Researcher: The target is an anti-sigma factor antagonist from Peptoniphilaceae, with this sequence: MSFQIARQYDEDENLLVLKPKGELDITSTPDFKRVGEREYEKYKTDILINAEDLIYMDSTGLGAFIYLLKLCKDDNKKIKIINMKKSIRKLFTITQLDNLFIFEGEENE

The starting nanobody, numbered sequentially along its chain, is: QVQLQESGGGLVQAGDSLRLSCTTSGSGFSGGWAGWFRQAPGEEREFGASIMGNDITLYADSVKGRFTISRDNAKNTVYLQMNSLKAEDTAVYYCAALLRRPRVSGEEKAYWGQGTQVTVSS

Co-folded model of the target and the binder:
């Protein structure tokens, strides 16, 4: 499955929405970083990552999230992540980096 | 078996410096993610610093400006240089890394060292 990333600026919320799809690894991470950085520099807002279609990620992909976080922190902006699969969110929790991002609603109550 | 081994801890006085080392016996760090965490008695383990590649570094606010994380991939080693140590820095320091699991292609797992004690007396 090829990697894709949808992007949308939500004017009402002043929020950059990124929706990665497929597998985020050494081959696709450059595209994610490039698109994420380009869109962030254009809008300079908080970022919402909707990970509902992200089926796989390794440490290379985690590095891309950290890269975007560093950009956001310089501007006092935050990254929120929704709909991330438990298996992928595990990379954040086993490295204890989950406290550096805002995770929302991986499960209903 | 992949293992992480910390070294360089000890007893020092406030204002001193220490350098911690973390070495892997396995595939090495290979420019991937590695980090240092710490746990003071009775506290939760907290993030200290991380490095991805050779230059993507991230620090907790409590150590920023005093601690520096670096790596030497040829030696499979990640370092934490700790300057201007305070009593509040007293903790067990743990190295962590995402390393490729042996014999499982493409999969990475978090590995943690056993920890090294740093004690800063006033």

Modeller: Every structure and binding outcome here is a computational prediction, not a measurement.

Researcher: What happens with I to L at position 56, L to I at 98 and A to V at 110?

Modeller: Predicted binding is about the same, so the starting design stays. In CDR2, L56 extends its contact from the target's Y67 to G63 and I66. In CDR3, I98 loses target I94, while V110 keeps it and adds T95. These similar hydrophobic side chains seem mostly to redistribute the packing.

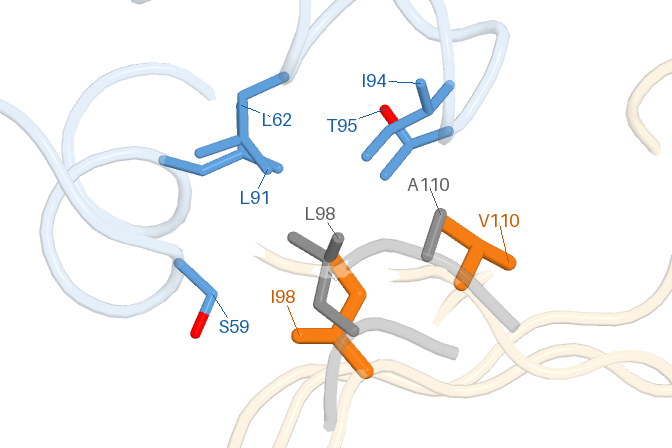
Edits L to I at 98 and A to V at 110 near target S59, I94 and T95, with old side chains gray, new ones orange and target residues blue. Only one of the repeated predictions is pictured each time, with dashes for its possible hydrogen bonds; a bond that most other predictions lack is treated as absent in the text.

Researcher: And G to D at 32, M to Y at 52 and I to L at 56?

Modeller: That is a better predicted binder and becomes the best design so far. D32 in CDR1 hydrogen-bonds to target S59, where glycine had no lasting contact. Y52 in CDR2 keeps methionine's contact with target G63, rests against S59 and hydrogen-bonds to the S59 and T60 backbone. L56 adds target I66. Polar anchoring around S59 plausibly helps, though no edit is isolated.

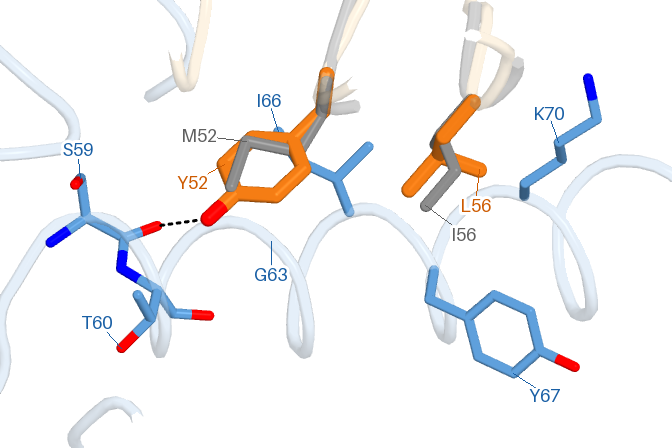
Edits M to Y at 52 and I to L at 56 beside target S59, T60, G63, I66 and Y67.

Researcher: Building on that, G to P at 31 and L to F at 99?

Modeller: We get a far better predicted binder, and both edits are kept. Neither position holds a contact with the target, before or after. Elsewhere, binder E107 gains a salt bridge to target K90, and W112 a hydrogen bond to the I94 backbone. The edits may settle CDR1 and CDR3, but their own contacts don't explain the gain.

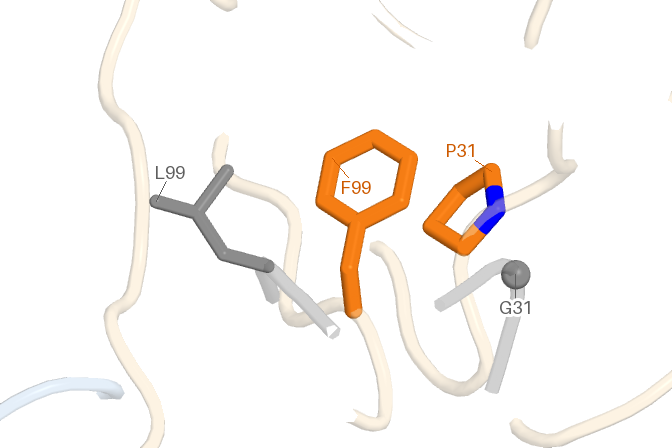
Edits G to P at 31 and L to F at 99, with no target residue close enough to draw.

Researcher: What about R to G at 101, K to E at 109 and A to L at 110?

Modeller: A poorer predicted binder, so we drop these CDR3 edits. G101 only grazes target Y56 and D58, E109 skims I94 as lysine did, and L110 meets I94 as alanine did. Farther off, binder F47 loses target L100, and binder L58 loses K70 and K73. The binder may sit differently, but no single edit can be blamed.

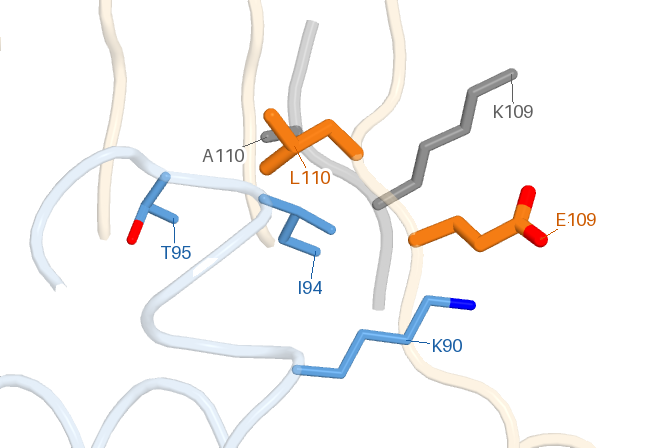
Edits A to L at 110 and K to E at 109 near target K90, I94 and T95.

Researcher: How about T to R at 57 and L to V at 58, in CDR2?

Modeller: This too is a poorer predicted binder than the best design so far, and is set aside. T57's backbone hydrogen-bonded to target K70, which R57 only brushes. V58 still lies against K70 and K73. The lost bond, or an arginine near a lysine, could be the cost, though the shorter valine may contribute.

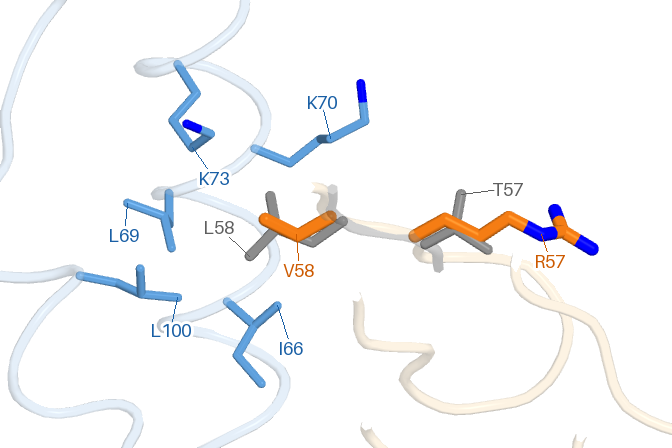
Edits L to V at 58 and T to R at 57 near target K70 and K73.

Researcher: Suppose L to V at 58 comes with E to Q at 108?

Modeller: The pair makes a far poorer predicted binder and is discarded. V58 keeps target K73 but loses K70. In CDR3, E108 lay against target D58, S59 and L91 and hydrogen-bonded to the S59 backbone; Q108 retains only L91. Binder W112 also loses its bond to I94. A carboxylate accepts backbone hydrogen bonds well, which may outweigh repulsion from the target's D58.

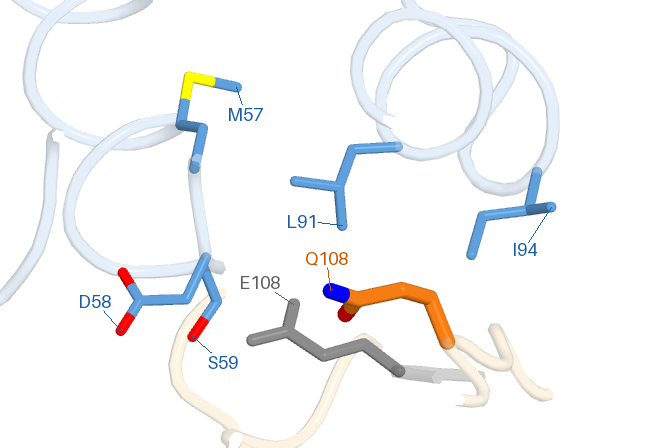
Edit E to Q at 108 near target D58, S59 and L91.

Researcher: What do Y to T at 52, L to D at 56 and A to G at 110 do?

Modeller: They give a far poorer predicted binder, and none is kept. T52 loses tyrosine's bond to the target's S59 backbone, and G110 lets go of I94. D56 trades hydrophobic contact with target I66 and Y67 for a salt bridge to target K33, which apparently cannot repay those losses.

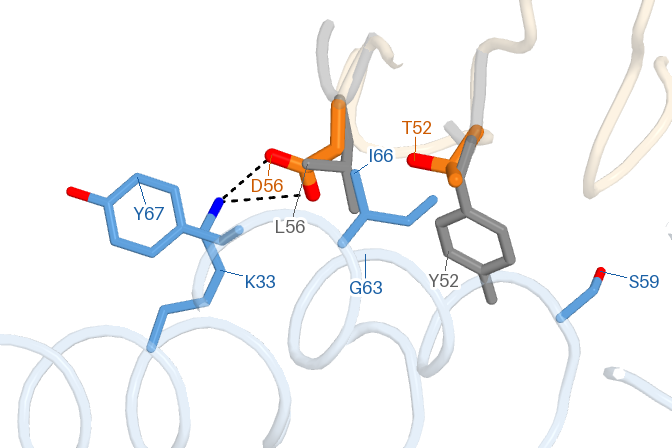
Edits L to D at 56 and Y to T at 52 near target K33, S59, I66 and Y67, with the old binder laid onto the new pose.

Researcher: Within CDR3, what about P to R at 102, S to G at 105 and E to D at 108?

Modeller: The result is a better predicted binder, now the best design so far. Positions 102 and 105 stay off the target. D108 keeps the bond to the target's S59 backbone and the contacts with D58 and L91, while binder R103 loses target E23 and Y56. The shorter acid may ease repulsion from D58, or the loop may sit more comfortably; the contacts don't settle it.

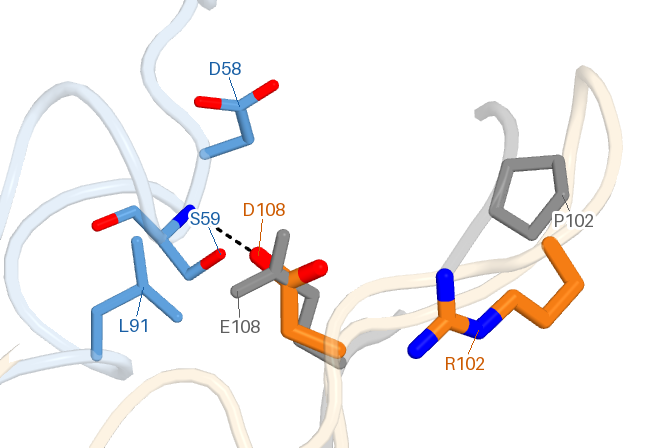
Edits E to D at 108 and P to R at 102, with target D58, S59 and L91.

Researcher: From there, W to Y at 33, Y to N at 52 and L to I at 58?

Modeller: That design is a far poorer predicted binder and is dropped. It has no reliable placement on the target, so its new contacts are unknown. Previously, W33 covered target T95 and L97, Y52 held S59 and G63, and L58 met K70 and K73. Shrinking both aromatics may remove too much support.

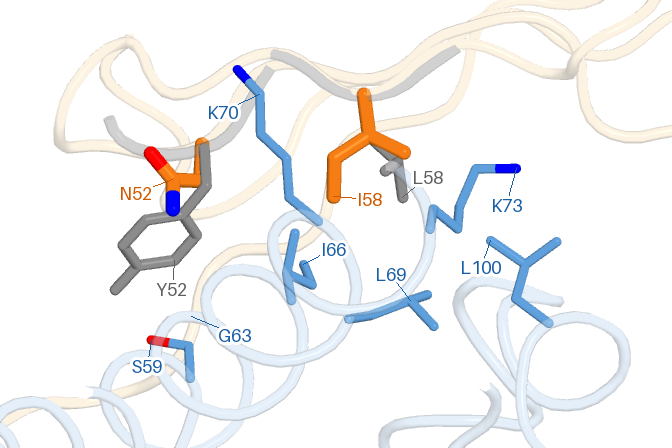
Edits L to I at 58 and Y to N at 52 near target S59, G63, K70 and K73, with the variant laid onto the earlier design's pose.

Researcher: And D to A at 32 with D to P at 108?

Modeller: Far poorer as a predicted binder, so both aspartates stay. A32 cannot make the side-chain hydrogen bond to target S59. P108 touches target L91 and I94 but loses the bond to the S59 backbone. Nonpolar contact seems no substitute for this anchoring.

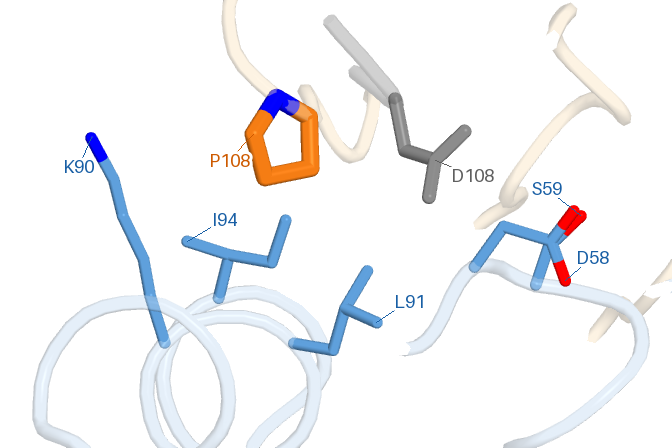
Edit D to P at 108 near target S59, L91 and I94.

Researcher: What about W to I at 33 and R to M at 101?

Modeller: These also yield a far poorer predicted binder and are left behind. The binding geometry is too uncertain to read. The edits remove the broad ring against target T95 and L97, and an arginine that by now hydrogen-bonds to target Y56. Either loss could matter.

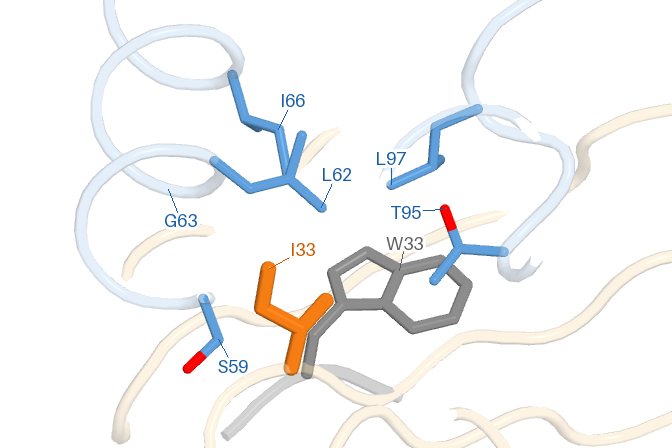
Edit W to I at 33 near target T95 and L97.

Researcher: How do L to M at 56 and D to R at 108 fare?

Modeller: The design is a far poorer predicted binder, and we keep neither edit. M56 holds target Y67 but exchanges I66 for G63. R108 hydrogen-bonds to the target's M57 backbone instead of S59, while binder F47, L58 and W112 lose contacts. A positive charge might seem suited to target D58, but the long side chain may displace the binder.

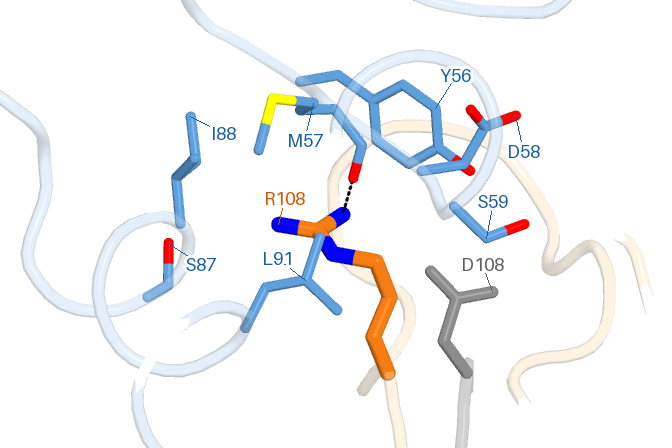
Edit D to R at 108 near target M57, D58, S59 and L91.

Researcher: And Y to S at 52 with K to R at 109?

Modeller: Again a far poorer predicted binder, which is not carried forward. Serine loses all of tyrosine's contacts with target S59 and G63, probably because its hydroxyl cannot reach. Position 109 is off the target with either residue, making 52 the likelier cause.

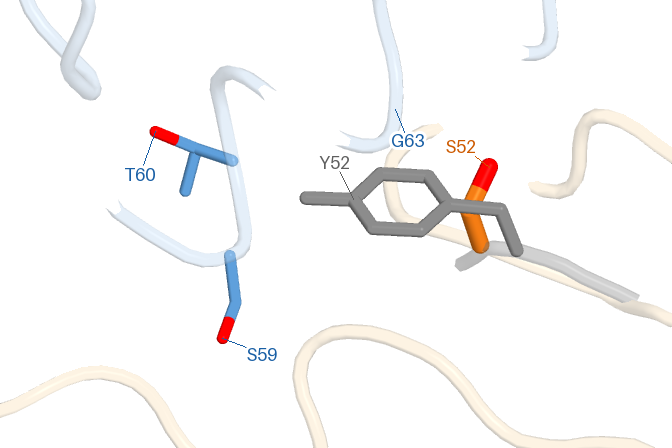
Edit Y to S at 52 beside target S59, T60 and G63.

Researcher: What about S to T at 30, in CDR1, and N to K at 54, in CDR2?

Modeller: Together they make a better predicted binder, which takes over as the best design so far. Neither position engages the target, before or after. Binder R101 gains a salt bridge to target D58, but how the edits would cause that is unclear.

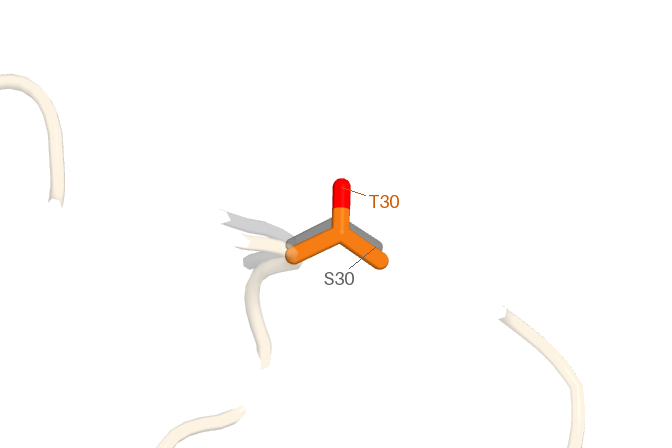
Edit S to T at 30, with no target residue near enough to show.

Researcher: On that design, Y to S at 52, Y to F at 59 and D to H at 108?

Modeller: It becomes a far poorer predicted binder, so the edits go. No trustworthy arrangement of the complex emerges. Binder Y59 only grazed target K73, whereas Y52 and D108 both bonded to the target's S59 backbone, so their removal is the more plausible cause.

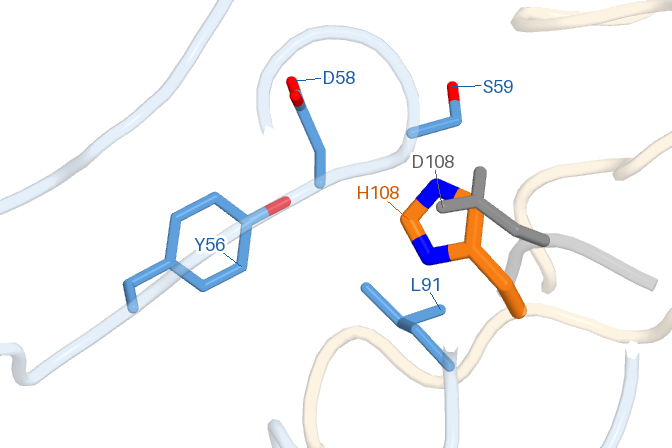
Edit D to H at 108 near target D58, S59 and L91.

Researcher: And Y to L at 52 with R to L at 100?

Modeller: This is a far poorer predicted binder and is also dropped. L52 keeps target G63 but has no hydroxyl for the S59 backbone. Binder L100 settles against target D58 and S59, which arginine did not hold, while binder D32 loses S59. Leucines appear ill suited to this polar patch.

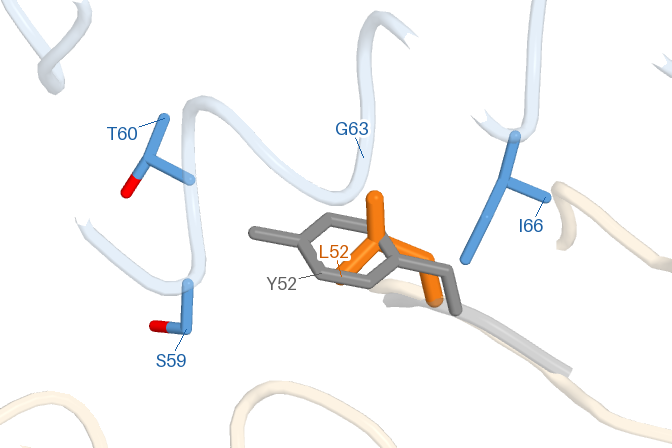
Edit Y to L at 52 beside target S59, G63 and I66.

Researcher: Which design is best overall?

Modeller: The one carrying T30, P31, D32, Y52, K54, L56, F99, R102, G105 and D108. It is a far better predicted binder than the start, with a confidently modelled interface: QVQLQESGGGLVQAGDSLRLSCTTSGSGFTPDWAGWFRQAPGEEREFGASIYGKDLTLYADSVKGRFTISRDNAKNTVYLQMNSLKAEDTAVYYCAALFRRRRVGGEDKAYWGQGTQVTVSS

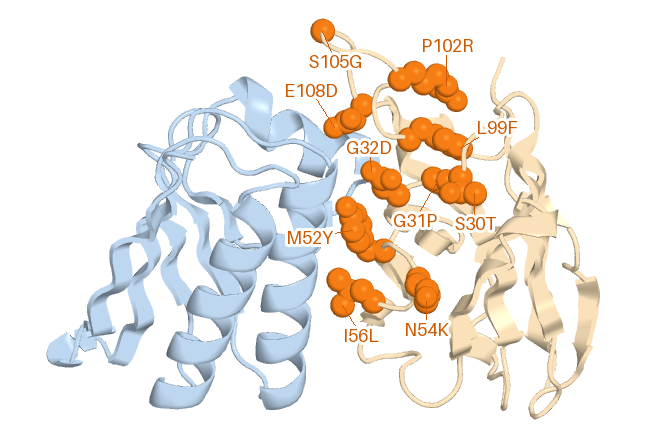
The whole final complex, with the target pale blue, the binder pale orange and side chains that differ from the start as orange spheres.

Researcher: What does this target want from a binder?

Modeller: The predictions favor hydrogen bonds around target S59, supplied by aspartate at binder position 32, tyrosine at 52 and an acid at 108, where the best design has aspartate.

They also favor hydrophobic cover on the target's helices. Binder W33 and F47 meet L97, with F47 reaching L100; L98, A110 and W112 cover I94 and T95 between them; and L56 and L58 span I66, Y67, K70 and K73. Complementary charges complete the interface: binder R101, E107, D61 and K64 pair with target D58, K90, K73 and D74, respectively.

The predictions argue against smaller residues at binder positions 33 and 52, nonacidic ones at 108, an acid at 56 and valine at 58, although each was tried only alongside other edits. Loop positions off the target remain worth varying, since predicted binding also improves through edits that make no contact themselves.